# Fitting a nanobody to the helical face of a TPR protein

The binding site on this tetratricopeptide TPR_1 repeat-containing protein from Nostocales mixes hydrophobic side chains with amides and charges of both signs. A binder must cover the nonpolar surface while offering partners to the polar groups it screens from water.

Target sequence: MGDDQAAIADYNQALKINPNSDLAYKNRGVARSALGDKQGAIADYNQALKINPNDAEAYGNRGNARFALGDKQGAIADWKKAADLFREQGKTRLYQKALDLIRDLETSSLK

Starting nanobody (VHH): QVQLQESGGGLVQAGGSLRLSCAASGRTSSIYYMGWFRKAPGKEREFVAAISWRSGSTYYADSVKGRFAFSRDNAKNTVYLQMNSLKPEDTAVYYCVAEKVVLLSDNDFSGNYYWGQGTQVTVSS

Every structure and effect described here is computed, not measured. Numbering is sequential along each chain and follows no antibody scheme.

Initially, the binder's CDR3 places Leu104 among target Gly60, Phe86, Lys97, Ala98 and Leu101, while binder Glu99 pairs with target Lys97. Binder Tyr33 (CDR1) and Ser55 (CDR2) hydrogen-bond to target Asp100. Each step mutates the best binder so far, called the reference, and is compared with it.

## 1. Val102→Leu

Val102 in CDR3 rests against target Asn64 and Leu101, with a backbone hydrogen bond to Asn64. Val102→Leu leaves the nanobody a stronger predicted binder and is kept. Leucine has the same partners, so its extra carbon may simply fill the space better.

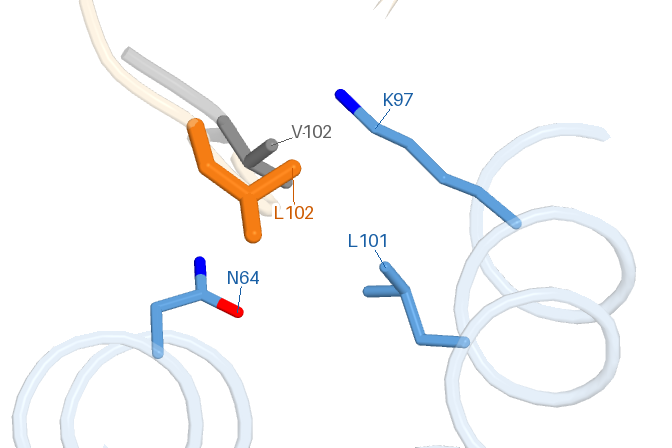
Val102→Leu, with the old side chain gray, the new one orange, and target Asn64, Lys97 and Leu101 blue. Dashes in these pictures mark polar contacts in a single prediction; the text goes by what most predictions agree on, which may be fewer bonds.

## 2. Ser57→Gly and Asn112→Tyr

Ser57 in CDR2 hydrogen-bonds to target Asp100, while Asn112 in CDR3 has no stable partner. The pair makes for a better modelled binder and is adopted. Gly57 only grazes Asp100, but Tyr112 covers target Val30 and Ala34, and binder Tyr59 gains target Lys97. Added nonpolar burial may outweigh the lost bond, though neither mutation is tested alone.

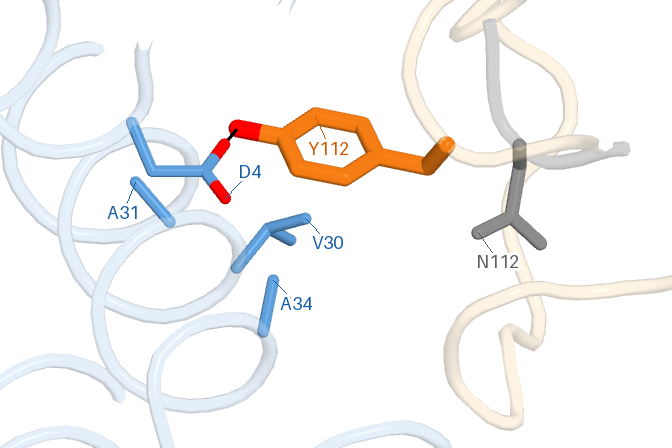
Asn112→Tyr beside target Asp4, Val30, Ala31 and Ala34.

## 3. Phe109→Leu

Phe109 in CDR3 makes no lasting target contact. The Phe109→Leu form is predicted to perform about on a par with the reference, which stands. Leucine also finds no partner, and binder Arg54 loses its contacts with target Asp104 and Ser108 at no evident cost.

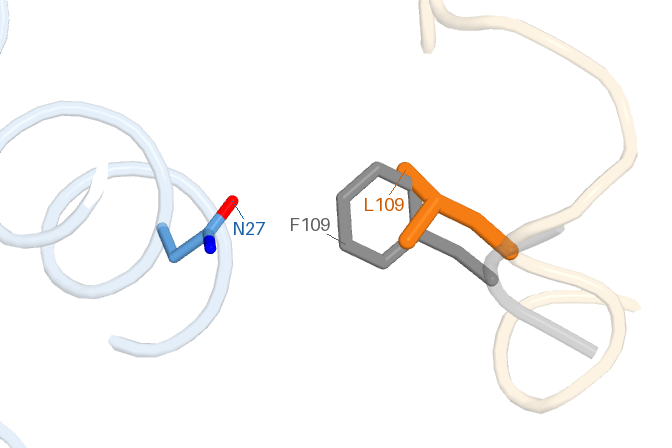
Phe109→Leu near target Asn27.

## 4. Leu102→His and Phe109→His

Leu102 lies against target Asn64 and Leu101, while Phe109 remains unengaged. Were the binder to take on both histidines, the expected result would be a large loss of binding, so they are dropped. No reliable pose emerges. A polar ring may suit the surface of Leu101 poorly, but the two effects cannot be separated.

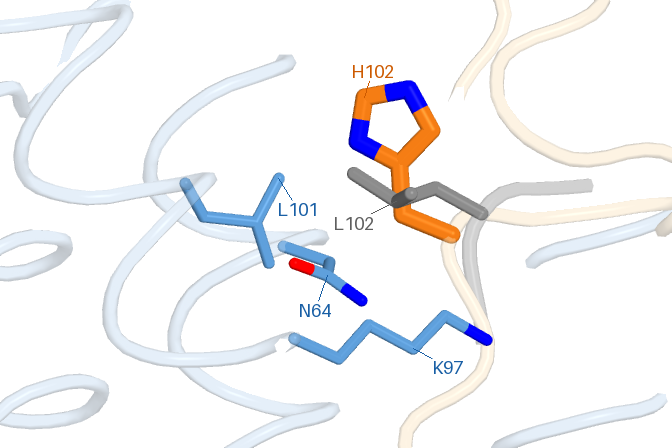
Leu102→His with target Asn64, Lys97 and Leu101.

## 5. Ser55→Asn and Glu99→His

Ser55 hydrogen-bonds to target Asp100 and touches Asp104, while Glu99 forms the salt bridge to target Lys97. These mutations leave a far weaker predicted binder and are discarded. The bound geometry is uncertain. Removing the lysine's countercharge is a plausible cause, although the larger Asn55 could contribute.

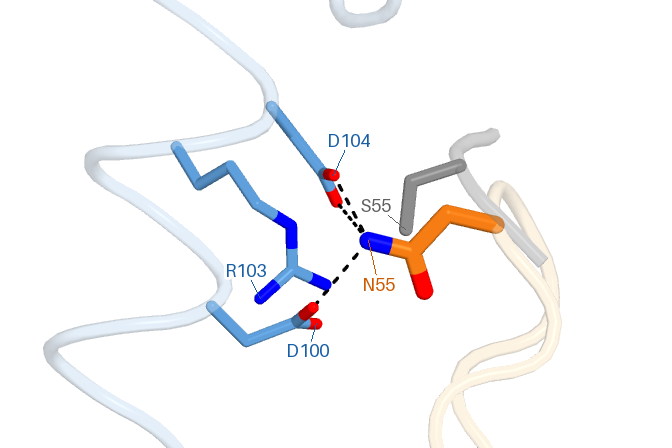
Ser55→Asn near target Asp100, Arg103 and Asp104.

## 6. Leu102→Phe and Asp106→Glu

Leu102 contacts target Asn64 and Leu101. Asp106 in CDR3 pairs with target Lys91, touches Leu94 and bonds through its backbone to the like-charged Glu57. Enlarging both makes for a much worse computed binder, and the reference stays. Crowding is possible, but there is no dependable model of the complex to show it.

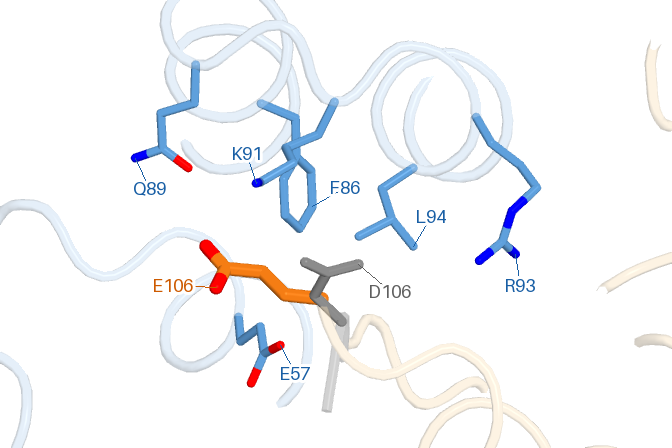
Asp106→Glu with target Glu57, Lys91 and Leu94.

## 7. Tyr32→Pro and Asp108→Ser

Tyr32 in CDR1 leans on target Phe67, while Asp108 in CDR3 has no regular partner. The double mutant is predicted to perform far better than the reference and replaces it.

Neither new residue holds the target. Binder Phe109 gains target Val30, yet hydrogen bonds from binder Ser55 and Ser105 to target Asp100 and Glu57, respectively, disappear. The contacts do not explain so large a gain. Proline may stiffen CDR1, or shedding a negative charge may help near the target's acidic groups.

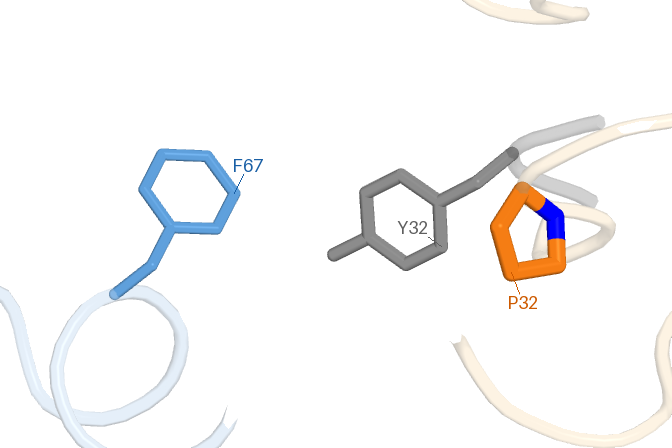
Tyr32→Pro beside target Phe67.

## 8. Phe109→Val

Phe109 now touches target Asn27 and Val30. Were the binder to take on Phe109→Val, predicted binding would be essentially unchanged, so phenylalanine stays. Valine gives up both contacts, suggesting that they contribute little.

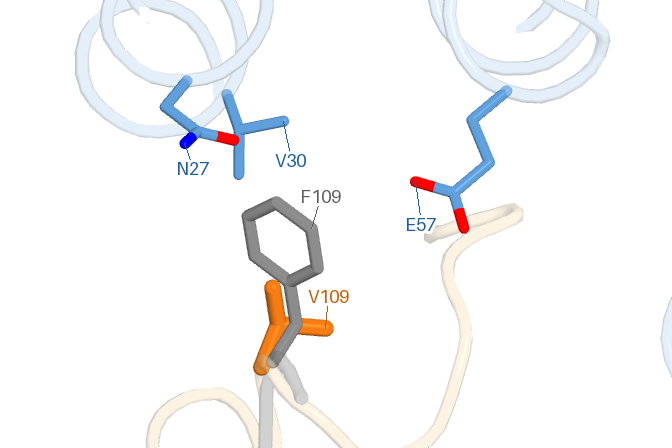
Phe109→Val with target Asn27, Val30 and Glu57.

## 9. Trp53→Leu and Tyr112→Thr

Trp53 in CDR2 lacks a persistent contact, whereas Tyr112 covers target Val30 and Ala34. The mutations leave a weaker modelled binder and are not kept. Thr112 no longer engages the patch, and binder Val101 and Phe109 also lose hold of it. Uncovering this surface probably matters, though Trp53 might support the loop's shape.

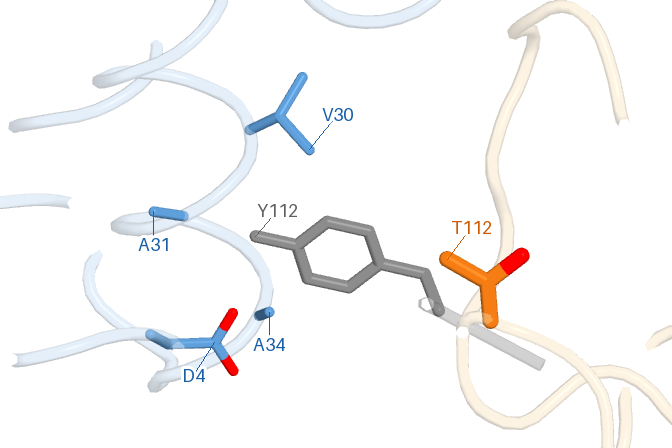
Tyr112→Thr near target Asp4, Val30, Ala31 and Ala34.

## 10. Asn107→Leu and Phe109→Leu

Asn107 in CDR3 brushes target Arg93, and Phe109 meets target Asn27 and Val30. The two leucines make for a better predicted binder and are carried forward. Leu107 still only skims Arg93, Leu109 retains Val30, and binder framework residue Phe37 now reaches Arg93. Since Phe109→Leu alone is neutral in step 3, Leu107 may matter more, but that comparison involves an earlier reference.

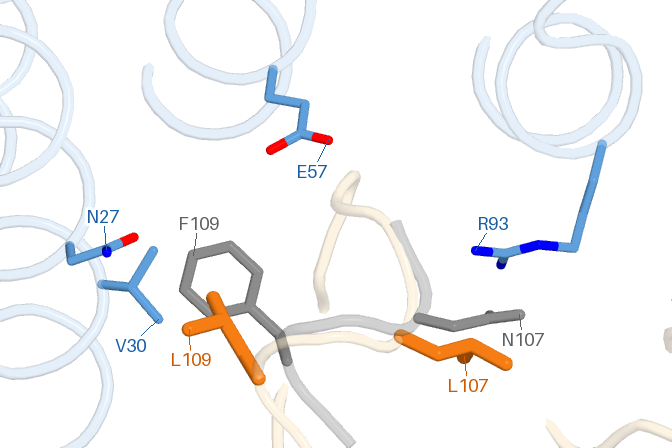
Asn107→Leu and Phe109→Leu with target Asn27, Val30, Glu57 and Arg93.

## 11. Leu103→Tyr

Leu103 in CDR3 sits on target Val30, and its backbone hydrogen-bonds to target Lys97. The Leu103→Tyr form is computed to perform far worse than the reference and is set aside. Tyrosine keeps both interactions, while binder Leu109 loses Val30 and binder Asp106 gains a salt bridge to target Lys91. These shifts hardly explain the drop, but the bulky ring may strain the loop.

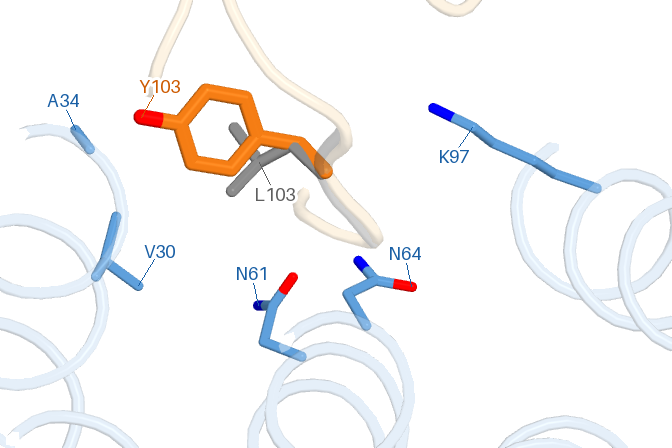
Leu103→Tyr among target Val30, Ala34, Asn61, Asn64 and Lys97.

## 12. Arg54→Asn and Ser55→Leu

In CDR2, Arg54 forms a salt bridge with target Asp104 and a hydrogen bond with target Ser108, and Ser55 also touches Asp104. Taking on both mutations would bring a large predicted loss of binding, so neither is retained. Asn54 scarcely reaches Asp104, and Leu55 settles on target Asp100, against which binder Tyr33 no longer packs. Removing a cation and adding a hydrocarbon probably suits this acidic stretch poorly.

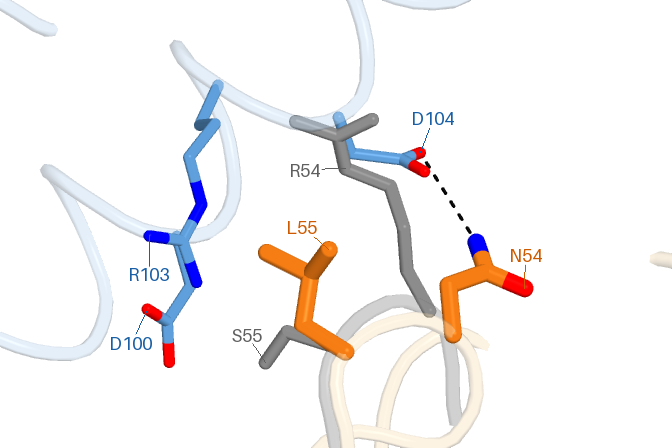
Arg54→Asn and Ser55→Leu near target Asp100, Arg103 and Asp104, with the old binder overlaid on the new pose.

## 13. Leu102→Asn and Leu109→Phe

Leu102 contacts target Asn64 and Leu101, and Leu109 contacts target Val30. The pair leaves a weaker predicted binder and is rejected. Asn102 keeps Asn64 and adds a hydrogen bond to target Lys97 but loses Leu101, while Phe109 touches target Asn27 and Val30. Given the earlier tolerance at position 109, lost nonpolar contact at 102 is the likelier cause.

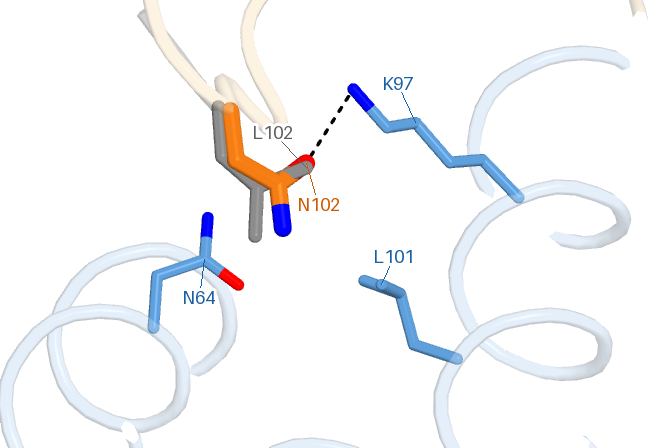
Leu102→Asn beside target Asn64, Lys97 and Leu101.

## 14. Leu103→Lys

Leu103 meets target Val30 with its side chain and target Lys97 with its backbone. Leu103→Lys makes for a far worse modelled binder, so leucine remains. Lysine preserves the backbone bond but leaves Val30, and binder Leu102 loses its bond to target Asn64. A positive charge between Val30 and Lys97 is probably costly.

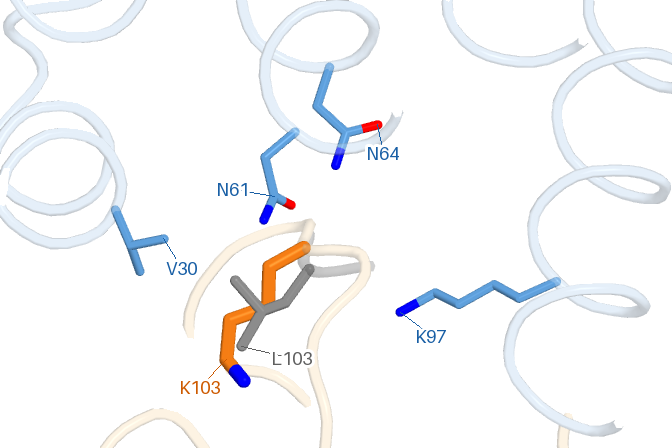
Leu103→Lys with target Val30, Asn61, Asn64 and Lys97.

## 15. Thr58→Lys and Leu104→Ser

Thr58 in CDR2 only grazes target Asp100, whereas Leu104 fills the pocket lined by target Gly60, Phe86, Lys97, Ala98 and Leu101. This form is predicted to perform far worse than the reference and is dropped. Its placement on the target is unresolved. An underfilled pocket is the likely reason, though Lys58 may share responsibility.

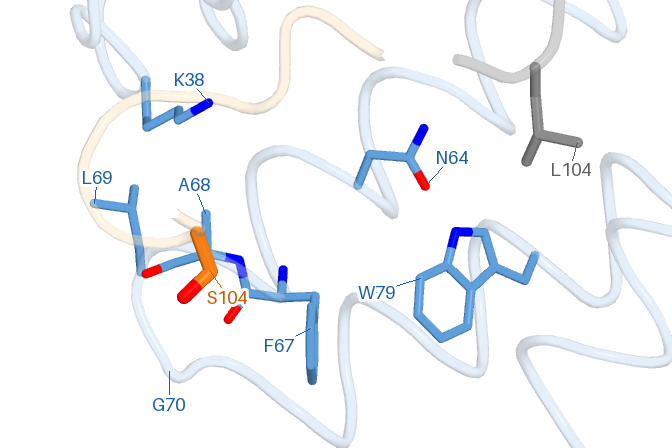
Leu104→Ser, overlaid on the earlier design's pose, with target Lys38, Asn64, Phe67 and Trp79.

## 16. Arg54→Lys and Leu104→Trp

Arg54 engages target Asp104 and Ser108, while Leu104 occupies its pocket. Were the binder to accept both mutations, predicted binding would fall sharply, so the reference stands. Trp104 keeps the pocket contacts and also reaches target Glu57, Asn64 and Trp79, but Lys54 disengages and binder Tyr33 loses target Asp100 and Leu101. The large indole may gain local contacts by displacing neighbouring loops, although its effect is not isolated.

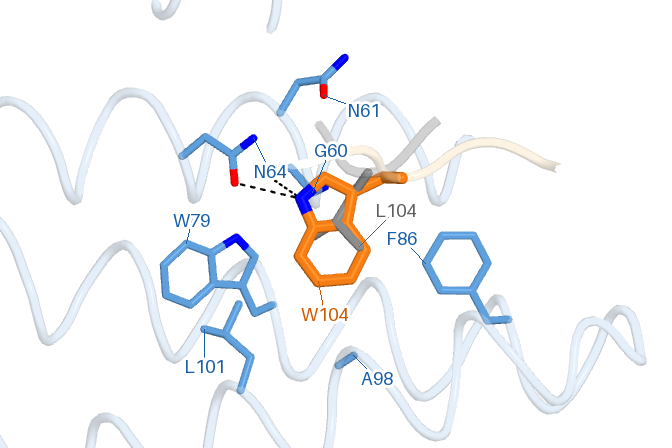
Leu104→Trp among target Gly60, Trp79, Phe86, Ala98 and Leu101.

## The resulting design and the target's preferences

The best design is the reference from step 10, which carries Tyr32→Pro, Ser57→Gly, Val102→Leu, Asn107→Leu, Asp108→Ser, Phe109→Leu and Asn112→Tyr. It is predicted to bind far better than the starting nanobody, with a confidently modelled interface.

Final sequence: QVQLQESGGGLVQAGGSLRLSCAASGRTSSIPYMGWFRKAPGKEREFVAAISWRSGGTYYADSVKGRFAFSRDNAKNTVYLQMNSLKPEDTAVYYCVAEKVLLLSDLSLSGYYYWGQGTQVTVSS

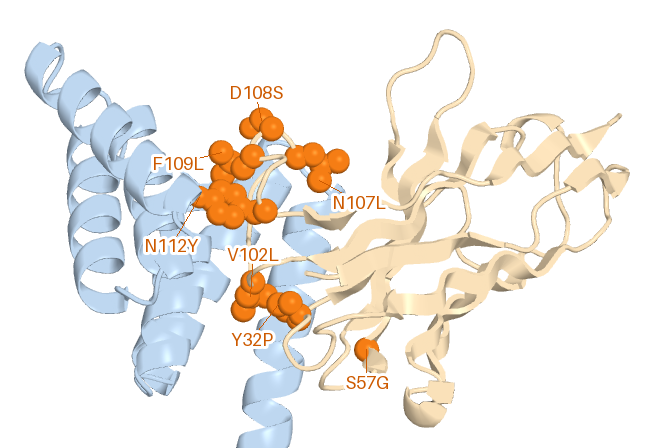
The final complex, with the target pale blue, the binder pale orange and side chains that differ from the start as orange spheres.

The predictions favor a core of medium-sized aliphatic side chains in CDR3: Leu102 on target Leu101, Leu103 on target Val30, and Leu104 in the pocket beside target Phe86. Their backbones hydrogen-bond to target Asn64, Lys97 and Asn61, respectively, so one short segment satisfies both kinds of surface.

Around this core, the favored design pairs binder Glu99 with target Lys97 and binder Arg54 with target Asp104. Binder Tyr33 and Tyr59 flank target Lys97 and Asp100, and Tyr112 covers target Val30 and Ala34. Binder position 109 tolerates phenylalanine, leucine or valine, while Pro32 and Ser108 are favored together despite lacking stable contacts.

The predictions argue most directly against tyrosine or lysine at binder position 103. Paired mutations also suggest avoiding polar or aromatic residues at 102 and 104, a small residue at 112, and loss of the charges at 54 and 99. At this site, matching size and polarity appears to matter more than adding contacts.